Side-chain swaps in a nanobody against a pentapeptide repeat protein

The target is a pentapeptide repeat-containing protein from Cyanophyceae, possibly just one domain of it.

Target sequence: MNDSKRELTEITVKELLRRYAAGERDFSYVAIDDLHEKLPRGVDLSSINLERSGLNVDFSGCIVRKANLRYTIWHFWKWENADFSDSDFTGINNISSCIFTRCNFSYTNWEEADLLQSTFEDCDLTGASFDNARLTEVDFYG

Starting nanobody, numbered sequentially rather than by an antibody scheme: QVQLVESGGGLVQAGGSLRLSCAASGSISRIYVMGWYRQAPGKQRELVAAINSRGDIFYADSVKGRFTLSRDNAKNTVYLQMNSLKPEDTAVYYCNVWSVGDYWGQGTQVTVSS

Here is the predicted structure of the unmutated complex.
């Protein structure tokens, strides 16, 4: 994390959706969880900037194309049926032991990502780049 | 600031049990993940078990069926019940809490003798 002392601003899923619908795209440096409200399946958050945010949110069934997810921290271990195509996961950390099922990761950038013990099951990884990524004990099925 | 108090480690014979606990305190706005990592000499630190704010629980394959993670939300405390211990479980076990920031305990030694 390039700014180890910057505190994240906590927001809710409800607040995220309201601001996104109002045209906002810059949600960098936020902390989001879905404790009280889950993201609806099929919701489109394409082009969202989540750079350096902490994400404890289930994006399953969501459309999140061309998103900036650089240097994010993820604390959800099972993701399914999400479309992250053309998104940037550069430098993502603490995503260890995640299971990704039937997700579209085509043309994504995972440069320097830490994916220790993660599993990609039936995912589309066409054109994805893993340069300098930590792939120790990563499994690919299908 | 979040402070972690770990307890429950020690020396046990193979087949035995130990229960680790980790209590988080301090300036806690919200806890997103609590869990345990372990590191044996000469090995990389690995995730053993963790629970998120939604109640989803992860277990490493090497401990599934033998270890049980549980949480007391009122005390911001996570417990790791370790049954049927094997010498391969010998490691320093670290509590990890993600709030707004990443916090680690000092570690507690678990030694399983054959």
């Amino acid at each position: 994390m390039n700014d180890s002392k910057r505190e994240l601003t906590e927001i809710t899923v409800k607040e995220l959706l309201r601001r996104y619908a109002a045209g906002e795209r810059d949600f960098s440096y936020v902390a989001i969880d879905d404790l009280h409200e889950k993201l609806p399946r099929g919701v489109d958050l394409s082009s969202i900037n989540l750079e350096r945010s902490g994400l404890n949110v289930d994006f399953s069934g969501c459309i999140v194309r061309k998103a900036n997810l650089r240097y994010t921290i993820w604390h959800f271990w099972k993701w399914e049926n999400a479309d992250f195509s053309d998104s940037d996961f550069t430098g993502i950390n603490n995503i260890s032991s995640c299971i990704f099922t039937r997700c579209n990761f085509s043309y994504t950038n995972w440069e320097e990502a830490d994916l220790l013990q993660s599993t990609f099951e039936d995912c589309d990884l066409t054109g994805a780049s893993f340069d300098n990524a930590r792939l120790t004990e990563v499994d690919f099925y299908g | 600031q979040v402070q972690l108090v770990e307890s429950g480690g020690g020396l046990v014979q193979a087949g035995g049990s130990l229960r680790l606990s980790c209590a988080a305190s301090g300036s806690i706005s919200r806890i997103y993940v609590m869990g345990w990592y372990r590191q044996a000499p000469g090995k990389q630190r690995e995730l053993v078990a963790a629970i998120n704010s939604r109640g989803d629980i992860f277990y490493a394959d090497s401990v599934k069926g033998r270890f049980t993670l549980s949480r007391d939300n009122a005390k911001n405390t996570v417990y790791l019940q370790m049954n049927s211990l094997k010498p391969e479980d010998t490691a320093v076990y670290y509590c990890n809490v993600w709030s707004v920031g990443d916090y680690w305990g000092q570690g507690t030694q678990v030694t399983v003798s054959s």

All structures and binding changes described here were predicted by computer, and none was measured in the lab.

Round 1 combined Ser53Asn in the nanobody's CDR2 with Val100Thr and Gly101Lys in CDR3, and predicted affinity stayed about level. Ser53 had hydrogen-bonded to target Asn56, Val100 had rested against target Leu8 and Glu10, and Gly101 had no consistent partner. The variant could not be placed reliably on the target, so its new contacts were unknown. The starting design remained the parent sequence.

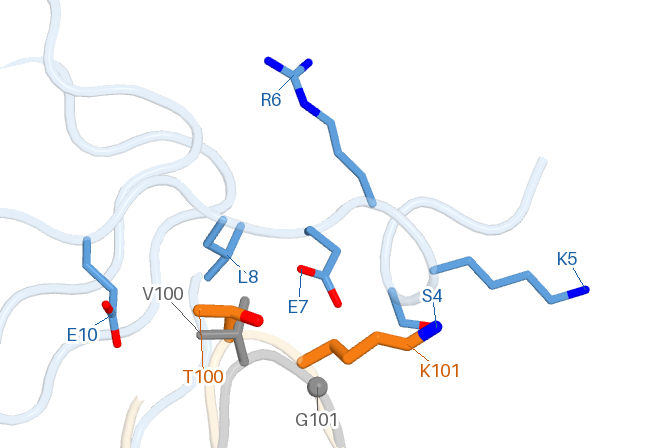
Val100Thr and Gly101Lys near target Arg6, Glu7, Leu8 and Glu10, with old side chains in gray, new ones in orange and target residues in blue. Each close-up shows one of several predicted models, with close polar atoms joined by dashes; the text goes by what most predictions agree on, which may be fewer bonds.

Round 2 tried Ser53Asn and Val100Thr with Phe58Asn in CDR2, and the modelled interaction got stronger. Asn53 kept the hydrogen bond to target Asn56 and added one to Asp33, plausibly because an amide reaches farther than a hydroxyl. Where Phe58 had leaned on target Ser97, Asn58 lay against Trp77 and hydrogen-bonded to the backbone of Ser96. Thr100 touched target Glu10, while binder Asp56 lost its packing on target Phe76. The added polar bonds may explain the gain, though no swap was isolated. All three entered the parent sequence.

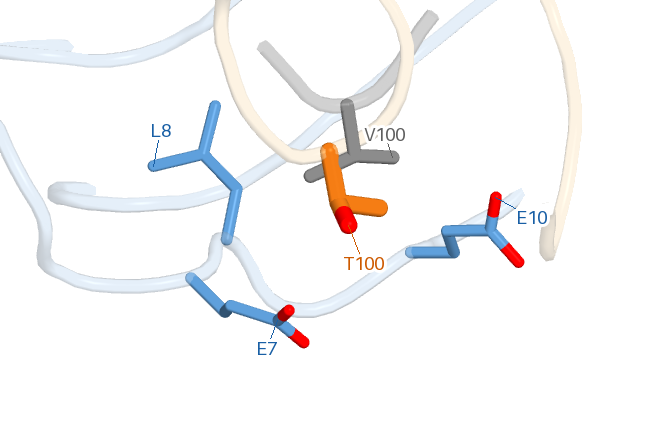
Val100Thr beside target Glu7, Leu8 and Glu10.

In round 3, Tyr32Ser in CDR1 and Arg54His in CDR2 scored below the parent sequence. Tyr32 had been hydrogen-bonding to target Glu10 and covering Ala31 and Asp33. Arg54 had formed a salt bridge with target Asp34 and touched Phe76, despite the like charge of nearby Lys38. No dependable pose emerged, but serine is much shorter than tyrosine and histidine is mostly uncharged, so either could have lost its hold on this acidic surface. Neither was kept.

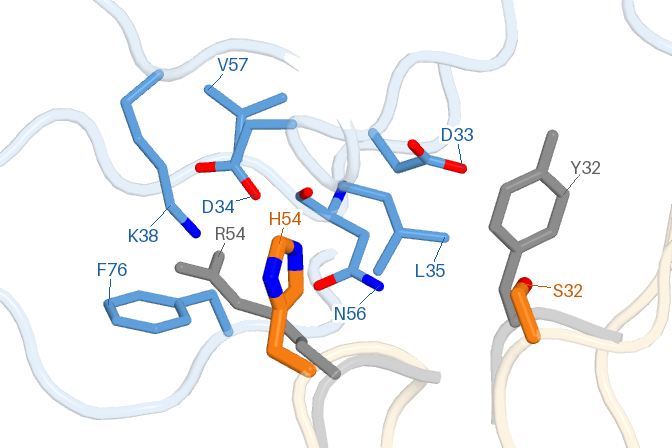
Arg54His and Tyr32Ser, overlaid on the earlier design's pose, near target Asp33, Asp34, Lys38 and Phe76.

Round 4 made two CDR1 swaps, Tyr32Lys and Val33Ala, and predicted affinity rose. In place of tyrosine's hydrogen bond, Lys32 formed salt bridges with target Glu10 and Asp33, and its backbone bonded to Asn56. Ala33 retained valine's contact with target His75 but not with Trp77. Elsewhere, binder Arg30 lost its salt bridge to target Asp33, while binder Arg54 and Asp61 settled against target Asp34 and Gln117, respectively. A flexible positive side chain between carboxylates is an appealing explanation, although the alanine may have contributed. Both were carried forward.

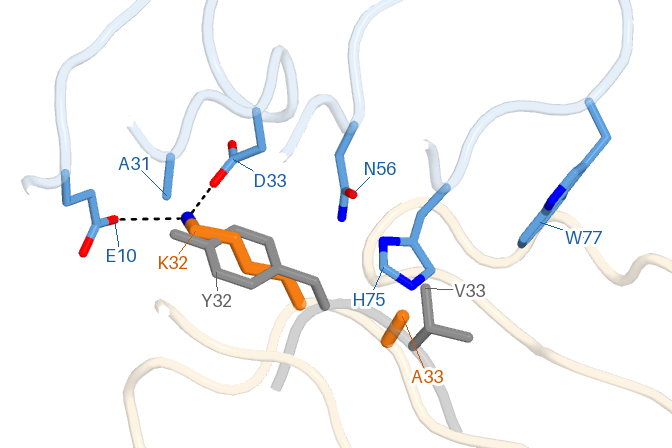
Tyr32Lys and Val33Ala with target Glu10, Asp33, Asn56, His75 and Trp77.

Round 5 brought Arg30Ile in CDR1 together with Ala50Gly and Asn52Leu in CDR2. The predicted effect was strongly negative. In the parent sequence, Arg30 paired with target Glu10, Ala50 and Asn52 both lay against Trp77, and Asn52 hydrogen-bonded to the backbone of His75. The variant's placement was uncertain, but isoleucine and leucine side chains cannot make those polar bonds, and glycine lacks alanine's methyl. Any of these losses could have mattered, and the set was discarded.

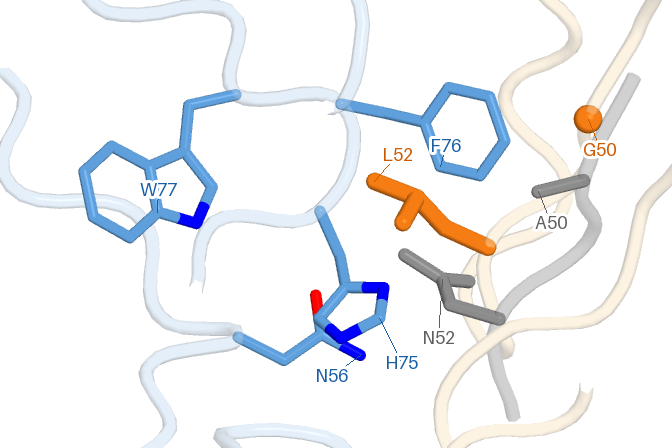
Asn52Leu and Ala50Gly near target Asn56, His75, Phe76 and Trp77.

Round 6 tested Gly101Lys alone, and it scored above the parent sequence. Glycine had made no lasting contact, whereas lysine lay against target Glu7, and binder Arg54 also picked up target Leu35. No salt bridge appeared at Glu7, so the benefit probably came from added packing and perhaps general attraction to an acidic region. The swap was adopted. It had also been in the neutral round 1 set, a reminder that a combination says little about its individual members.

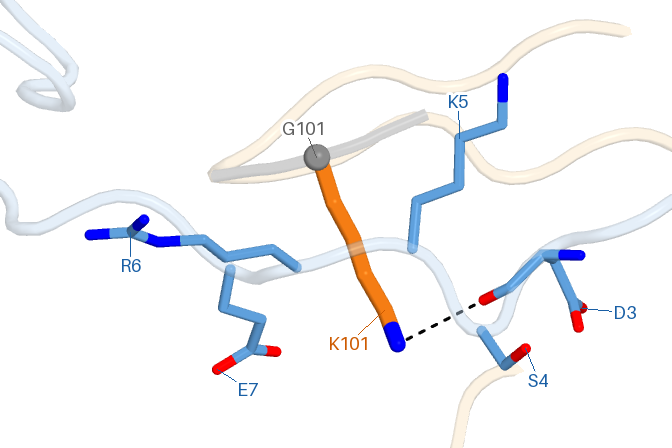
Gly101Lys beside target Asp3 through Glu7.

With Asn58Gly plus the CDR3 swaps Asp102Ser and Tyr103Leu in round 7, predicted affinity fell sharply. Asn58 had supplied packing on target Trp77 and the bond to the Ser96 backbone, neither of which glycine has a side chain to reproduce. Tyr103 had rested on target Asp3, while Asp102 only grazed Asp3 and Ile73. Without a trustworthy pose the cause stayed open, though positions 58 and 103 had more to lose. The parent sequence was unchanged.

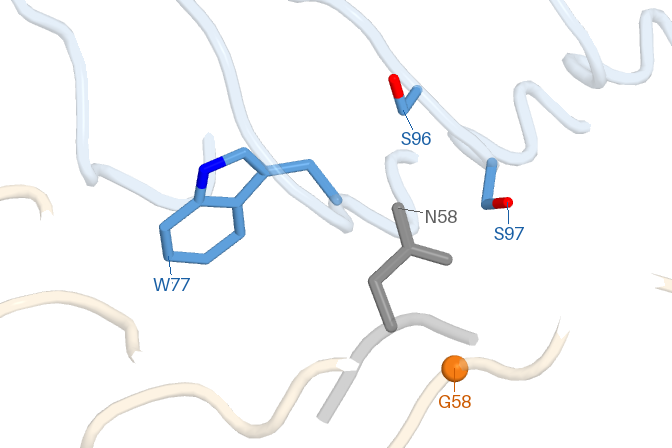
Asn58Gly near target Trp77, Ser96 and Ser97.

Round 8 paired Lys32Arg with Ala50Arg, and the modelled interaction became much weaker. Arginine preserved the charge that Lys32 had offered target Glu10 and Asp33, though with a broader head group. At position 50 it replaced a methyl sitting directly against target Trp77. Crowding there seemed likely, but the variant had no convincing pose and either swap could have been responsible. Both were dropped.

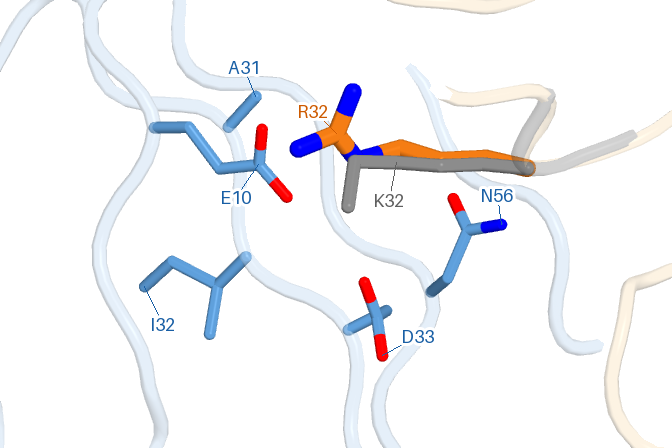
Lys32Arg, superimposed on the earlier design's pose, near target Glu10, Ala31, Asp33 and Asn56.

Round 9, Ser99Gly in CDR3, left predicted affinity essentially unchanged. Serine and glycine alike only brushed target Ala31, suggesting that the hydroxyl did little at the interface. The parent sequence kept its serine.

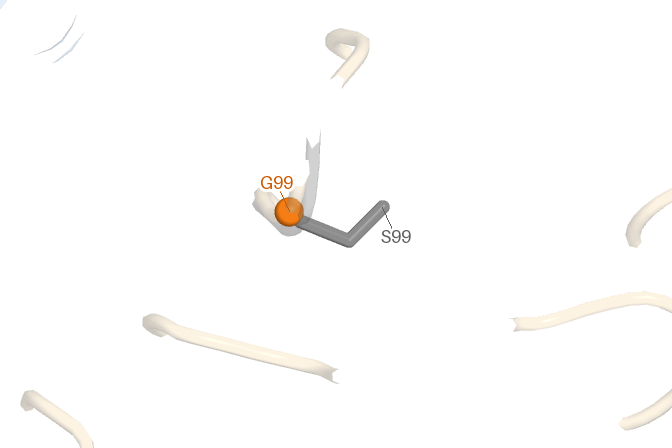
Ser99Gly, with no target residue close enough to be drawn.

For round 10 the swaps were Arg30Tyr and, in CDR2, Ile51Asn, and their predicted effect was negative. Arg30's salt bridge with target Glu10 gave way to glancing tyrosine contacts with Glu10, Asp33 and Leu35. Position 51 stayed marginal to target Trp77. Binder Arg45 gained a backbone hydrogen bond to target Arg134, while binder Arg54 slipped off target Leu35. The lost charge pair may explain the decline, but position 51 usually faces the nanobody core, where asparagine could also be costly. Neither swap was retained.

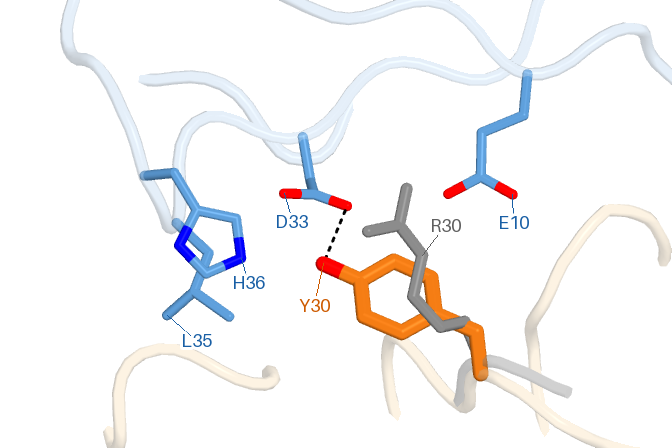
Arg30Tyr near target Glu10, Asp33, Leu35 and His36.

Round 11 combined Ser99Gly with Asp102Ser, and the modelled interaction strengthened. Gly99 still only skimmed target Ala31. Ser102 had no regular partner where aspartate had grazed target Asp3 and Ile73, and binder Gln44 lost contact with target Arg134, so the contacts did not explain the gain. Removing a negative charge near Asp3 may have eased repulsion. Since Ser99Gly alone had been neutral, the result pointed to Asp102Ser or the pairing, and cast further suspicion on the other round 7 swaps. Both joined the parent sequence.

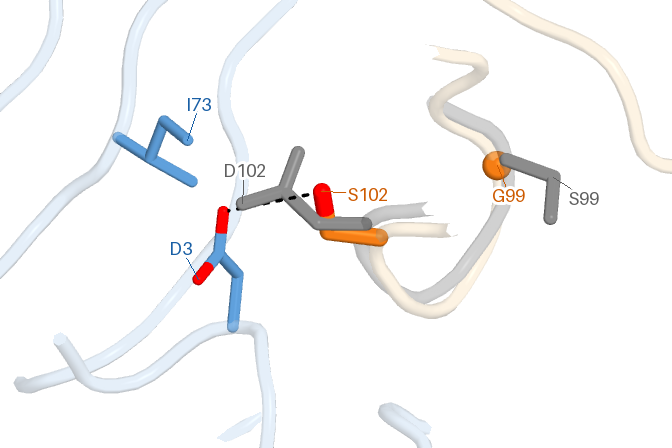
Asp102Ser and Ser99Gly with target Asp3 and Ile73.

Round 12 introduced Arg30Gln along with Trp98His and Thr100Tyr in CDR3, and scored far below the parent sequence. Arg30 by then hardly reached target Glu10, but Trp98 covered target Leu8, Gly54, Ile73 and His75. Thr100 nestled against target Glu7 and Leu8, hydrogen-bonding to Glu7 and pairing backbone to backbone with Leu8. The variant's pose was unresolved. Histidine may have underfilled the largely nonpolar patch, or tyrosine may have pushed the backbones apart. All three were left behind.

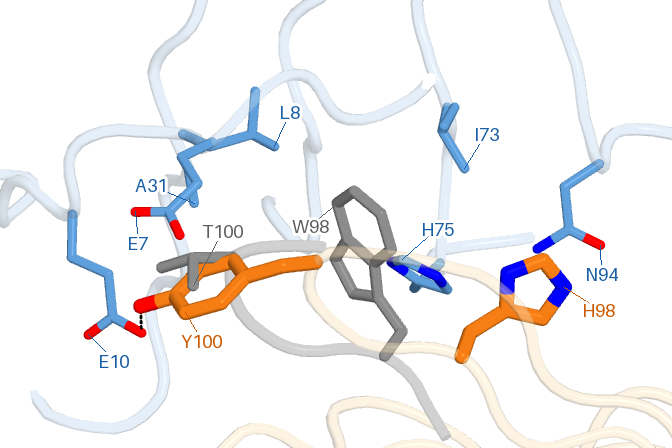
Thr100Tyr and Trp98His near target Glu7, Leu8, Ile73 and His75.

Ala33Val, Arg54Ser and the CDR2 swap Asp56Tyr made up round 13, which had a large negative predicted effect. Ala33 had contacted target His75, Arg54 had engaged Asp34 and Leu35, and binder Asp56 had been at the fringe of target Phe76 and Trp77. No pose could be trusted. Valine had been accommodated in earlier designs, so the missing arginine or bulky tyrosine seemed likelier causes. The parent sequence stood.

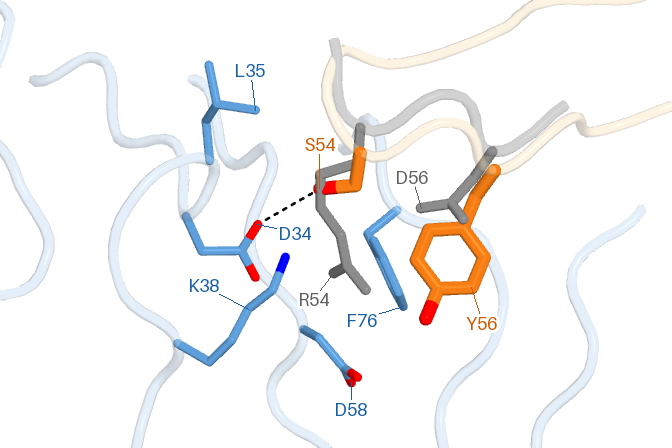
Arg54Ser and Asp56Tyr near target Asp34, Leu35, Lys38, Asp58 and Phe76.

In round 14, Arg54Ser with Lys101Ser sent predicted affinity steeply down. Ser54 lost the salt bridge to target Asp34 and scarcely reached Leu35 or Lys38. Ser101 traded lysine's packing on target Glu7 for faint contacts with Ser4, Arg6 and Glu7. Both swaps removed length and positive charge beside acidic residues, which probably outweighed any relief from repulsion by Lys38. Their separate costs were unknown, and neither was kept.

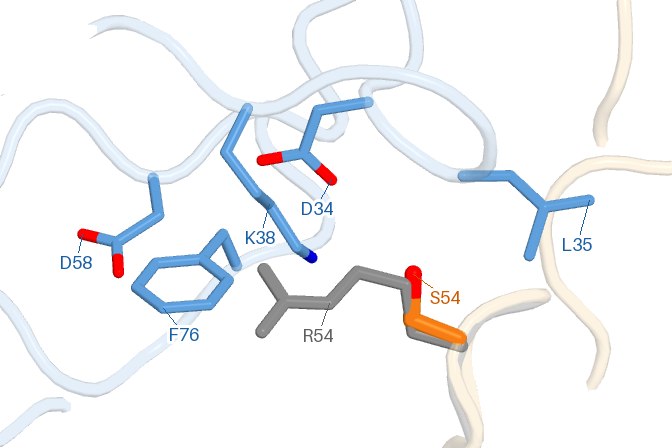
Arg54Ser beside target Asp34, Leu35 and Lys38.

Round 15 changed only Asn53Met, and the modelled interaction got far weaker. Methionine lay against target Asp33 and Leu35, just as asparagine had. Binder Arg54 lost target Leu35 and binder Thr100 lost its packing on target Leu8, while binder Trp98 gained contact with target Ser4 and binder Trp104 bonded to target Asp3. The local contacts did not account for the drop, but a longer, nonpolar side chain beside Asp33 may have shifted the whole nanobody. Asparagine stayed.

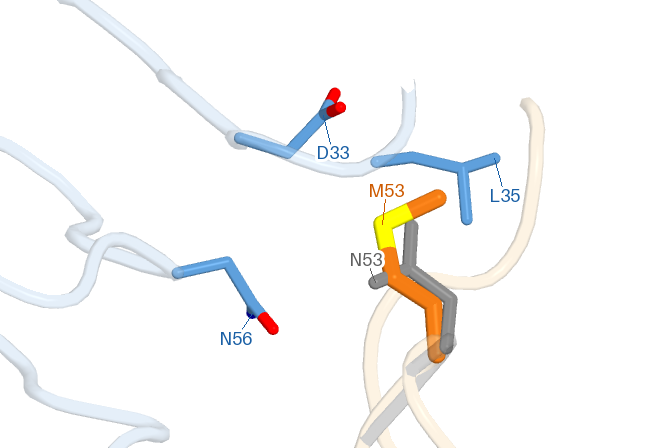
Asn53Met with target Asp33, Leu35 and Asn56.

The best design overall came from round 11. It carried Tyr32Lys, Val33Ala, Ser53Asn, Phe58Asn, Ser99Gly, Val100Thr, Gly101Lys and Asp102Ser, and its predicted affinity was far above the start, with a confidently modelled interface.

Final nanobody: QVQLVESGGGLVQAGGSLRLSCAASGSISRIKAMGWYRQAPGKQRELVAAINNRGDINYADSVKGRFTLSRDNAKNTVYLQMNSLKPEDTAVYYCNVWGTKSYWGQGTQVTVSS

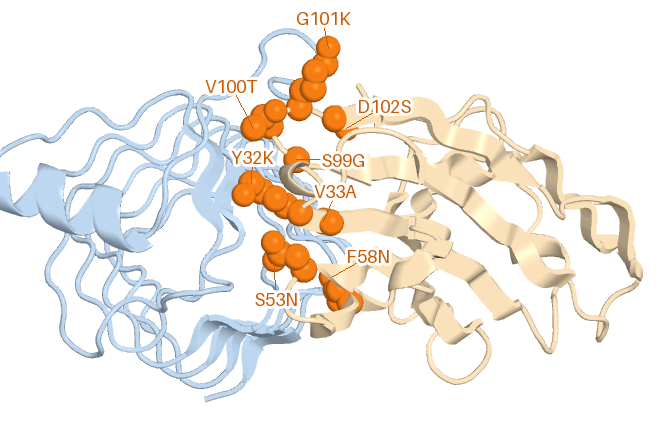
The whole final complex, with the target in pale blue, the nanobody in pale orange and side chains that differ from the start as orange spheres.

The predictions favored long, positive binder side chains facing the target's acids: Lys32 at Glu10 and Asp33, Arg54 at Asp34, and Lys101 at Glu7. Around target His75 and Trp77 they favored compact binder residues, namely Ala33, Ala50, and the backbone-binding amides of Asn52 and Asn58. Binder Trp98 covered the target's Leu8 and Ile73 patch, Thr100 fitted closely along target Glu7 and Leu8, and small, polar Asn53 suited target Asp33. Framework Tyr37 and Asp61 added hydrogen bonds to target Asn94 and Gln117.

The clearest swap to avoid was methionine at binder position 53. Predicted affinity also fell in sets that removed the charge at 54 or 101, shrank Trp98, added bulk at 50 or 100, or stripped the amide from 52 or 58, while an uncharged residue appeared preferable at 102. Those last preferences came from combined swaps and are correspondingly less certain.